Scientist: The target is a TonB domain protein from Acinetobacter baumannii: MQQSLVEAEKYKQQYQKKIFKIWNVPPSSVGMSASVKVFLSDTGEIEQIIFLDKEDQKFKSSIEKAIWRASPFVLPSNPEVRKQVRKFNIKFTAK

The starting binder is an antibody Fv: VH: QVQLQQSGAELVKPGASVKLSCKASGYDFSRYFLYWVKQRPGQGLEWIGEILILLDSPNFNEKFKSKATLTVDKSSSTAYMQLSSLTSEDSAVYYCTRHGNPQYWGQGTLVTVSA VL: DIQMTQSPASLSVSVGETVTITCRASENVFDSVAWYQQKQGKSPQLLVYAANQLKDGVPSRFSGSGSGTQYSLKINSLQSEDFGSYYCQHLLIVPLTFGGGTKLEIK

Co-folded model of the target and the binder:
């Protein structure tokens, strides 16, 4: 098992937990879900947020606010791990 | 070089409004939250609210929601905060700050509310 | 709202001593903590961001530590220019509240 992949997953899970902590789910969005790709700069700042499907505007805006608020992300010092965490996926489900 | 240049000191009457400015340079103005902080003389720091131009999405500390209005002028890279219905409690230094790692702070604007 | 409880409120110490200032967040803030120094009549100056990242140009005698709800700023071998006020801030969920401050005075 490659240790850098395991370490990268730990960082990505922490990024997701931070984002979910911040995310303020709109009441009108209950039952919606979105799959999102996040791209980080080499300093952990947001380069790009890509929604994989068309989303309700209020739902999408709440997710964007949470991701931007969570930034910048702390990147690992190990170059192999650092490269792997700069792109990560999140699925948002409004419960 | 990130710089936040704030407008000059204001002397205003109770009940009036004032509009403070914060001109940003040295970074992509639209991609960072810019937030405002209040500090009364000899007191600590209070977070007022923020705006991110890219999302056009102000957020406020509930305490200041009816007191402060946050706007931006993208063409001049300038953020504004209007404070309404001024009282002596509004006499303070007000800072603008670019959120990020690191944060950058303006020099502050003194507002004095005096009858 | 997340509260930041900062202690001590004031501290009287001599040059050369080591100082620790603490902040407790009312809930996990995911290392989204900044520490500031403020001199009389000046804007706050960032010392540490992301709990433990020293801002470029800040002397290495400053360090930040902590996780979860407990965070600290440490000043080793205090210098005369280090006297002033210190604040923590969380940067997780709006409002991005500050600690009450610590006034560091020369003994």
């Amino acid at each position: 098992m490659q240790q850098s992949l395991v370490e990268a997953e730990k960082y990505k899970q922490q990024y997701q937990k931070k984002i979910f902590k911040i995310w303020n789910v709109p009441p009108s969005s209950v039952g919606m879900s979105a799959s999102v790709k996040v791209f980080l700069s080499d300093t952990g700042e947001i380069e790009q947020i890509i929604f994989l499907d068309k989303e309700d505007q209020k739902f999408k805006s709440s997710i964007e606010k949470a991701i931007w608020r969570a930034s910048p992300f702390v990147l690992p010092s190990n170059p192999e791990v650092r490269k792997q965490v700069r792109k990560f996926n999140i699925k948002f489900t409004a419960k | 070089q990130v710089q936040l240049q704030q407008s000059g000191a204001e002397l205003v009457k109770p009940g009036a409004s004032v509009k403070l400015s914060c001109k940003a340079s040295g970074y992509d103005f639209s991609r960072y939250f810019l937030y405002w902080v209040k500090q009364r003389p000899g007191q600590g720091l209070e977070w007022i609210g923020e705006i991110l131009i890219l999302l056009d999405s102000p957020n406020f500390n509930e305490k200041f929601k009816s007191k402060a209005t946050l706007t931006v002028d993208k063409s001049s890279s300038t953020a504004y905060m209007q404070l309404s219905s001024l009282t002596s409690e509004d006499s303070a230094v007000y800072y603008c700050t670019r959120h990020g790692n690191p944060q950058y702070w303006g020099q502050g604007t003194l507002v004095t509310v005096s009858a | 709202d997340i509260q930041m409880t900062q202690s001590p409120a004031s501290l009287s110490v001599s040059v050369g001593e080591t100082v620790t200032i603490t902040c407790r967040a009312s809930e996990n803030v995911f290392d989204s903590v900044a520490w500031y120094q403020q001199k009389q009549g000046k804007s706050p100056q960032l010392l540490v961001y992301a709990a433990n990242q020293l801002k470029d140009g800040v002397p290495s005698r400053f360090s930040g530590s902590g996780s979860g709800t407990q965070y600290s700023l440490k000043i080793n071998s205090l210098q005369s220019e280090d006297f002033g006020s210190y604040y923590c801030q969380h940067l997780l969920i709006v409002p991005l509240t500050f600690g009450g401050g610590t006034k560091l005075e020369i003994k």

How does it sit?

Colleague: Every structure and binding effect here comes from computational prediction, not measurement. Numbering runs sequentially along each chain, without an antibody scheme. Binder residues carry VH or VL; the rest are the target's.

VH F33, VH L52, VH L54 and VH L55 surround W68 on a target helix. Next door, R69 forms a salt bridge with VH E50 and a hydrogen bond with VH H99. Further hydrogen bonds join VH S57 to K65, VH Y32 to E45, and VH R31 to the backbone of I46 and E47, while VH N101 rests on P72. VL F30, VL L92 and VL I93 cover another helical stretch, comprising K17, K18, K21 and I22. There VL E27 pairs with K21, and VL S32 hydrogen-bonds to K18.

This design is the parent sequence until a candidate beats it.

Scientist: Are VH L55→Y, VH G100→D, VL L91→F and VL L96→I favourable together?

Colleague: No, they are predicted to be strongly unfavourable. The tyrosine hydrogen-bonds to E64 but gives up leucine's contact with K65 and W68. The aspartate bonds to S71 yet sits near E45, where like charges probably repel. Both VL positions still only graze the target.

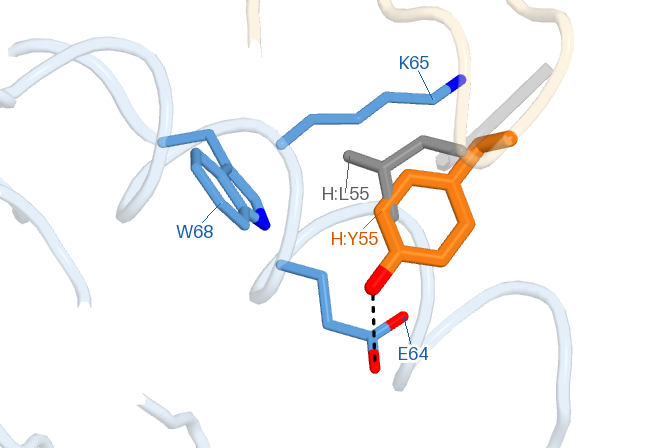
VH L55→Y beside E64, K65 and W68, with the old side chain gray, the new one orange and target residues blue. The close-ups each come from a single predicted structure, whose polar contacts are dashed; the description keeps to bonds found in a majority of the models.

Scientist: With VH H99→W and VL L96→E, would the binder hold on more firmly?

Colleague: No, far less firmly in the prediction. No reliable pose emerges, so the new contacts are unknown. Tryptophan may be too bulky where histidine bonds to R69, but the glutamate could also be responsible.

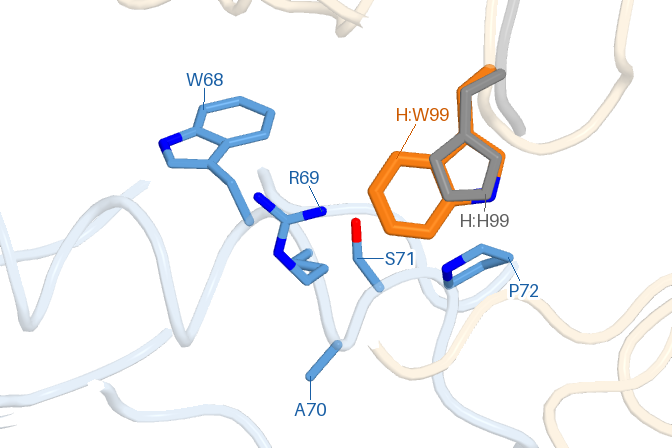
VH H99→W with W68, R69, S71 and P72.

Scientist: Is VH L55→Y with VL I93→V likely to strengthen binding?

Colleague: No, it is expected to weaken it. Tyrosine again trades broad packing along the helix for E64 alone. The shorter valine keeps I22 but loses K21.

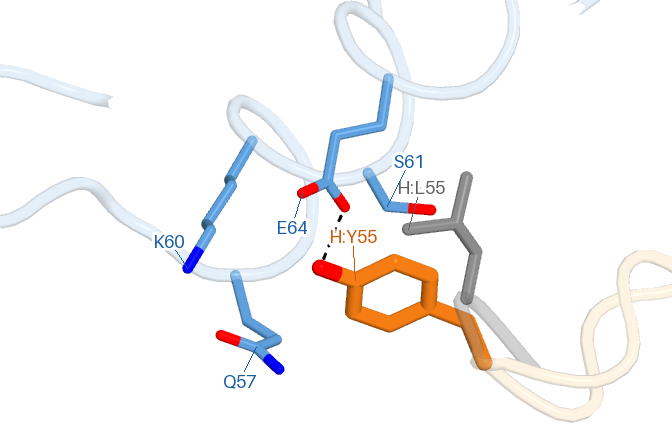
VH L55→Y near Q57, K60, S61 and E64, with the old binder laid onto the new pose.

Scientist: Do VH Y32→D and VH L54→M favour binding?

Colleague: They are neutral in the prediction, so neither is kept. Aspartate loses tyrosine's hold on E45 and lies against W68, which methionine also touches, as leucine does. Nearby gains and losses may cancel: VH L52 picks up K65, while VH L55 exchanges W68 for S61.

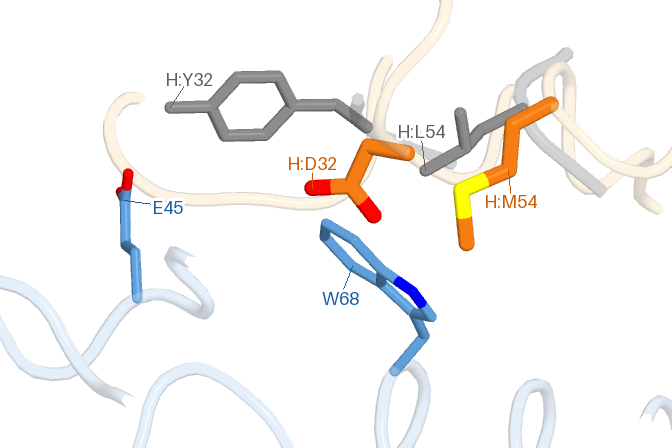
VH Y32→D and VH L54→M with E45 and W68.

Scientist: Would VH S57→D and VH N101→L give a firmer hold?

Colleague: No, the modelled hold is looser. Aspartate turns the hydrogen bond with K65 into a salt bridge, and leucine stays on P72, both chemically reasonable. VH L55 loses W68, but the contacts don't clearly explain the decline.

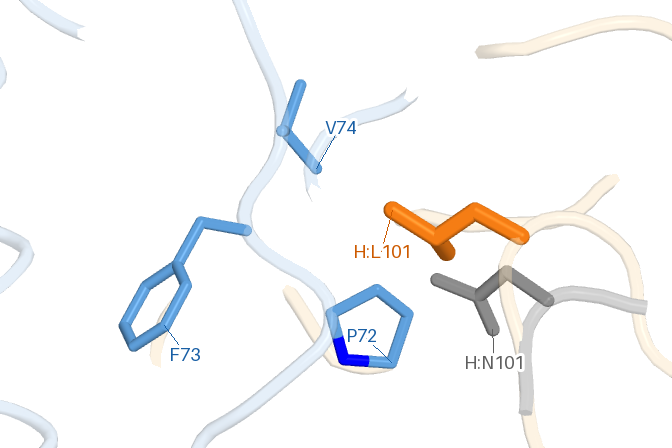
VH N101→L beside P72, F73 and V74.

Scientist: Should VH R31→K, VH L55→G, VL N28→R and VL F30→I strengthen binding?

Colleague: No, predicted binding is much weaker. Lysine keeps W68 but loses the backbone bonds to I46 and E47, which arginine's branched tip may be better shaped to make. Glycine removes a side chain from the helix, isoleucine loses K17, and the new arginine finds no stable partner.

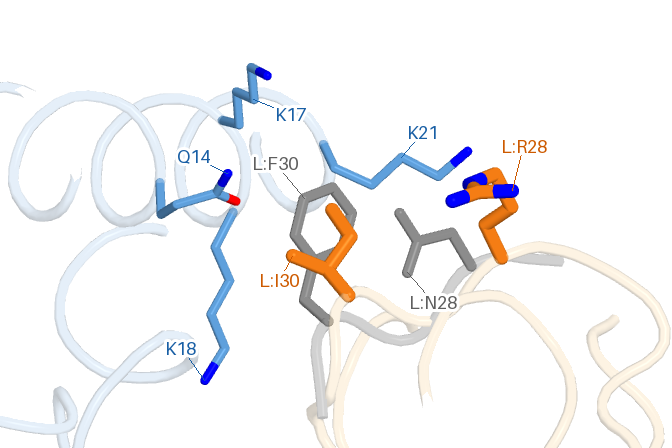
VL F30→I and VL N28→R with Q14, K17, K18 and K21.

Scientist: Is a candidate with VH G100→K, VL E27→P, VL L91→S and VL I93→L favourable?

Colleague: No, it is computed to be very unfavourable. Lysine gains a hydrogen bond to S71, and serine still only brushes R69. Meanwhile K21 loses both its salt bridge to VL E27 and its packing against VL I93, and VH L54 and VH L55 leave W68.

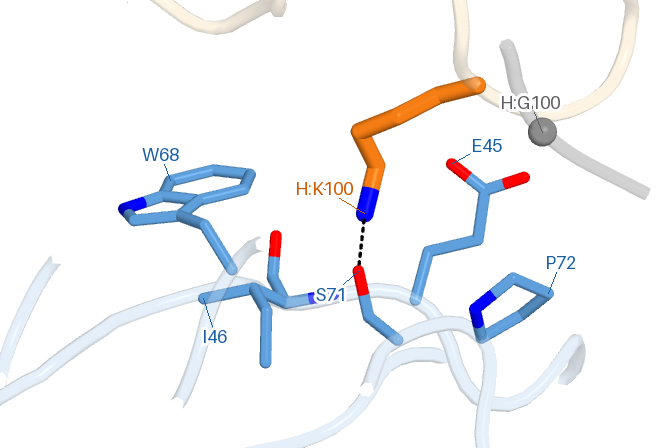
VH G100→K among E45, I46, W68, S71 and P72.

Scientist: Would the grip tighten with VH L52→M, VH L54→K, VL L92→I and VL L96→K?

Colleague: No, it is predicted to loosen. Methionine spreads over K65, W68 and R69, and VH K54 retains W68, but isoleucine loses I22. The salt bridge from VH E50 to R69 also disappears. Extra positive charge plausibly suits this basic surface poorly.

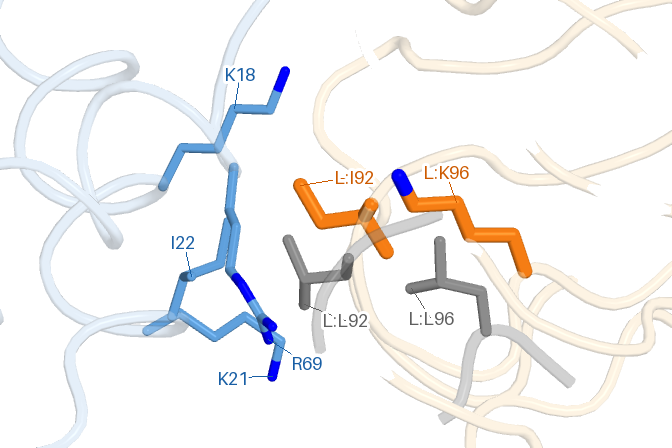
VL L92→I and VL L96→K with K18, K21, I22 and R69.

Scientist: Are VH L54→G and VL L96→Q likely to improve binding?

Colleague: No, they weaken it in the prediction. Glycine has no side chain to lay on W68, and neighbouring VH L55 leaves that ring too. Glutamine only skims R69, apparently offering little in return, while VH H99 loses its bond there.

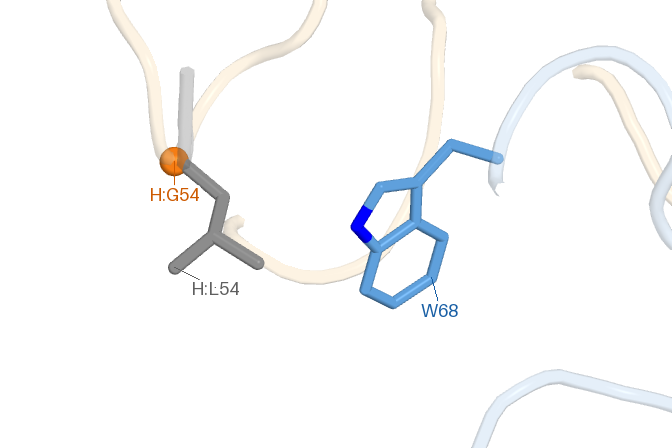
VH L54→G beside W68.

Scientist: Are VH L52→R, VH L54→Y, VL F30→V and VL L92→I a favourable set?

Colleague: No, the predicted effect is strongly unfavourable. Arginine stays on W68 and both VL residues keep their helix contacts, but tyrosine finds no lasting contact. The whole pose shifts, with VH R31 losing E47 and VH N101 losing P72.

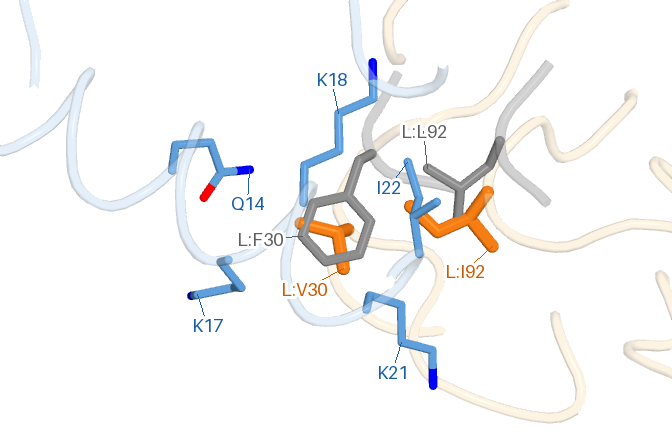
VL L92→I and VL F30→V with Q14, K17, K18, K21 and I22.

Scientist: With VH L52→W and VH N101→M, would it hold more firmly?

Colleague: No, less firmly, as modelled. Tryptophan extends from W68 to E64 and K65, and methionine from P72 to F73 and V74. However, VH R31 loses E47, VH L54 loses W68 and VH L55 loses K65. The larger side chains may gain their contacts at their neighbours' expense.

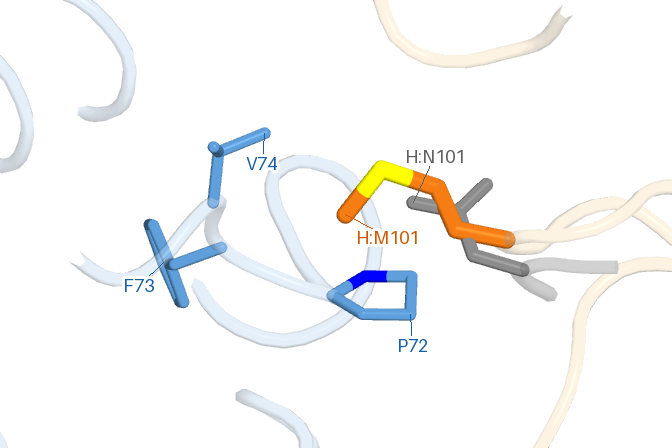
VH N101→M beside P72, F73 and V74.

Scientist: Is VH F33→W with VL L96→V likely to strengthen binding?

Colleague: No, it is predicted to be neutral, and the parent sequence stays. Tryptophan keeps R69 and hydrogen-bonds to the S71 backbone, but gives up W68, perhaps an even trade. Valine, like leucine, hardly reaches R69.

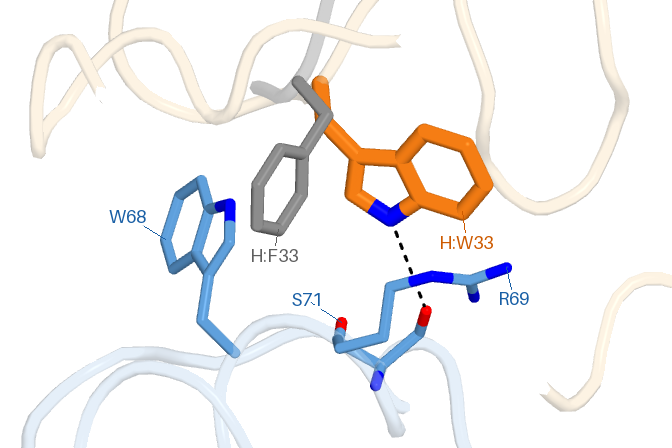
VH F33→W with W68, R69 and S71.

Scientist: Do VH R31→E, VH L54→Y, VH H99→I and VL S32→E favour binding?

Colleague: No, they are predicted to harm it greatly. The pose is too uncertain to read contacts from. Chemically, glutamate cannot donate arginine's hydrogen bonds to the target backbone, and isoleucine cannot reproduce histidine's bond to R69, so either might contribute.

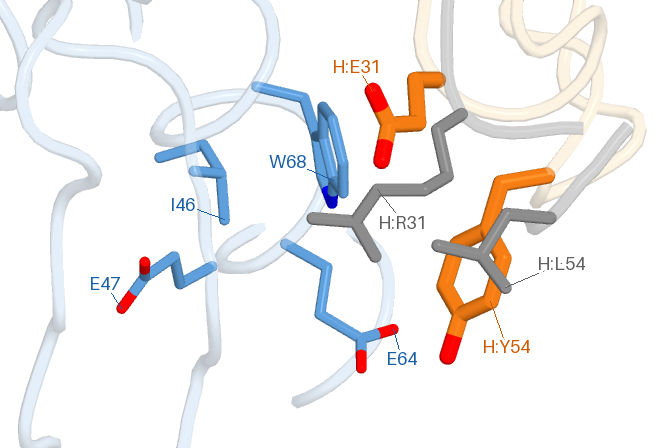
VH R31→E and VH L54→Y with I46, E47, E64 and W68.

Scientist: Would VH L52→P and VL F30→M make the hold firmer?

Colleague: No, the computed hold is about the same, so neither carries forward. Flexible methionine covers K17, K18 and K21 as phenylalanine does. Proline gives up W68, perhaps offset by VH N59 bonding to K65 and VL Q53 reaching V74.

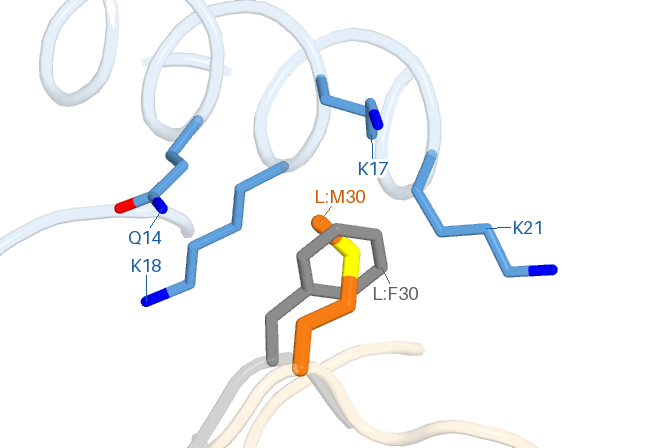
VL F30→M beside Q14, K17, K18 and K21.

Scientist: Is stronger binding likely with VH R31→M, VL S32→E, VL A50→L and VL L92→V?

Colleague: No, much weaker binding is expected. With no dependable pose, the cause stays open. Methionine lacks arginine's hydrogen-bond donors, and larger residues replace the serine at K18 and the alanine near V74, possibly crowding them.

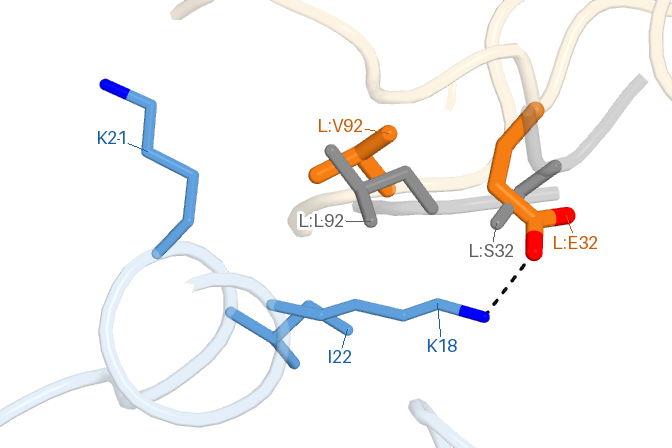
VL L92→V and VL S32→E with K18, K21 and I22.

Scientist: Is VH Y32→Q with VL L92→V favourable?

Colleague: Yes, it is predicted to be favourable, and this candidate becomes the parent sequence. Glutamine keeps the hydrogen bond to E45 without pressing a ring against it, and valine still covers K18 and I22. VH E50 now also packs against R69, and VL E27 against K21. Smaller side chains may let those charged pairs settle closer, though neither mutation is tested alone.

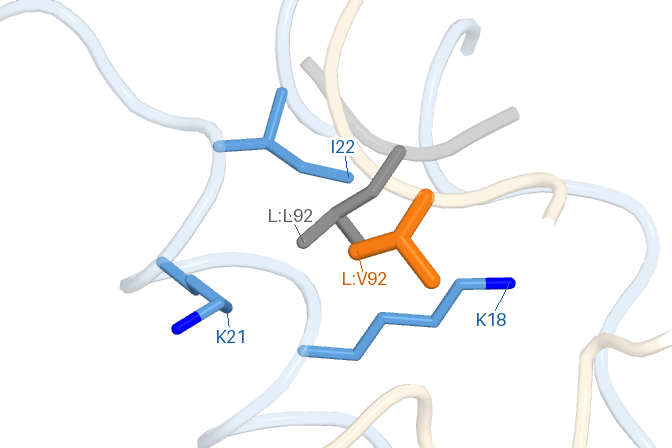
VL L92→V beside K18, K21 and I22.

Scientist: From there, would VH F33→Y, VH N101→V, VL F30→L and VL V92→L give a firmer hold?

Colleague: Yes, the predicted hold is firmer, and all four enter the parent sequence. Tyrosine keeps W68 and R69 while adding packing and a backbone hydrogen bond at K65, presumably through its hydroxyl. Valine loses a bond that asparagine makes to the T43 backbone, but retains P72 and its own backbone bond to E45. VL L30 touches only K21, while the restored VL L92 adds K21 and a backbone bond to R69. VH L54 and VH L55 leave W68, but VH Q32 moves onto it. The credit belongs to the combination.

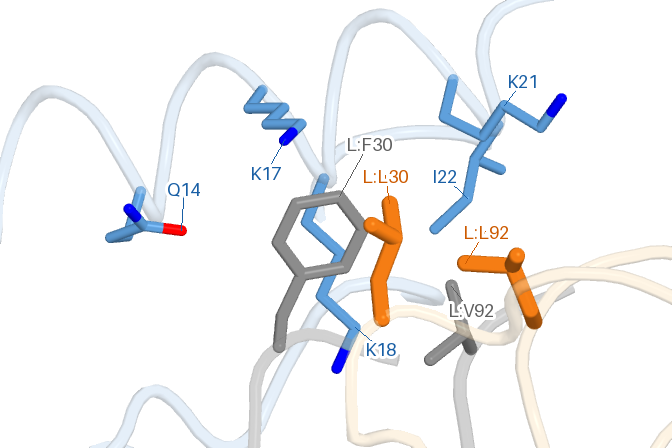
VL V92→L and VL F30→L with Q14, K17, K18, K21 and I22.

Scientist: Are VH Q32→Y and VL D31→N likely to strengthen binding?

Colleague: No, predicted binding falls sharply, so both are dropped. In this parent sequence, glutamine lies against W68 and hydrogen-bonds to S71, whereas tyrosine merely brushes E45. VH H99 also loses its bond to the R69 backbone, and VL Y49 leaves P72. VL position 31 makes no stable contact either way, so tyrosine is the likelier cause, although removing a negative charge could matter.

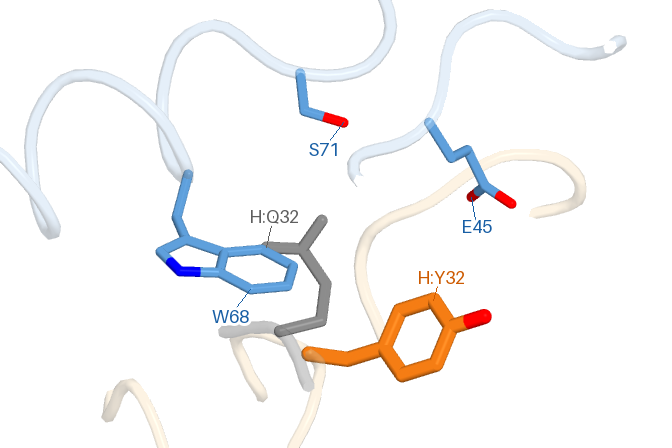
VH Q32→Y with E45, W68 and S71.

Scientist: Which design is best overall?

Colleague: The one carrying VH Y32→Q, VH F33→Y, VH N101→V and VL F30→L, with VL position 92 back at leucine. It is predicted to bind far better than the start, with a confidently modelled interface.

Its sequence is: VH: QVQLQQSGAELVKPGASVKLSCKASGYDFSRQYLYWVKQRPGQGLEWIGEILILLDSPNFNEKFKSKATLTVDKSSSTAYMQLSSLTSEDSAVYYCTRHGVPQYWGQGTLVTVSA VL: DIQMTQSPASLSVSVGETVTITCRASENVLDSVAWYQQKQGKSPQLLVYAANQLKDGVPSRFSGSGSGTQYSLKINSLQSEDFGSYYCQHLLIVPLTFGGGTKLEIK

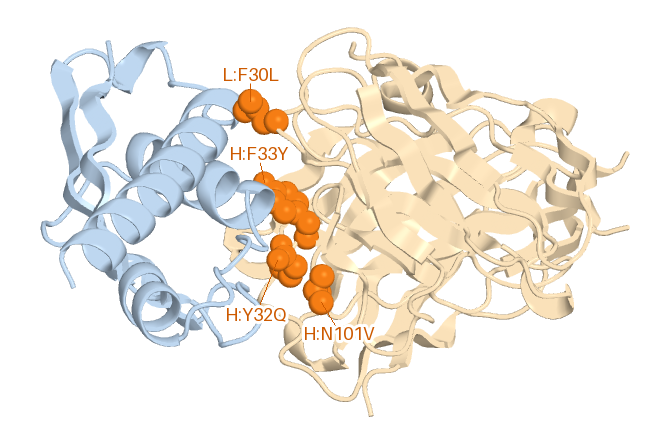
The whole final complex, with the target pale blue, the binder pale orange and side chains that differ from the start as orange spheres.

Scientist: What does this target want from a binder?

Colleague: The predictions favour nonpolar packing around K65, W68 and R69, edged with hydrogen bonds. In the best design, aromatic VH Y33 spans all three, aliphatic VH L52 and VH L55 line the helix, and acidic VH E50 pairs with R69. Slim, polar VH Q32 reaches W68 and S71, VH R31 and VH H99 bond to the target backbone, and compact VH V101 covers P72. On the other helical stretch, aliphatic VL L30, VL L92 and VL I93 share K18, K21 and I22, with small VL S32 bonding to K18.

Because mutations come in groups, the warnings are inferences. Every candidate replacing VH R31, VH L55 or VH H99 fares worse, as do those putting charge at VH G100 or VL S32, so the predictions favour leaving them alone. They also caution against adding bulk or a salt bridge simply to gain a contact, since what its neighbours lose may matter more.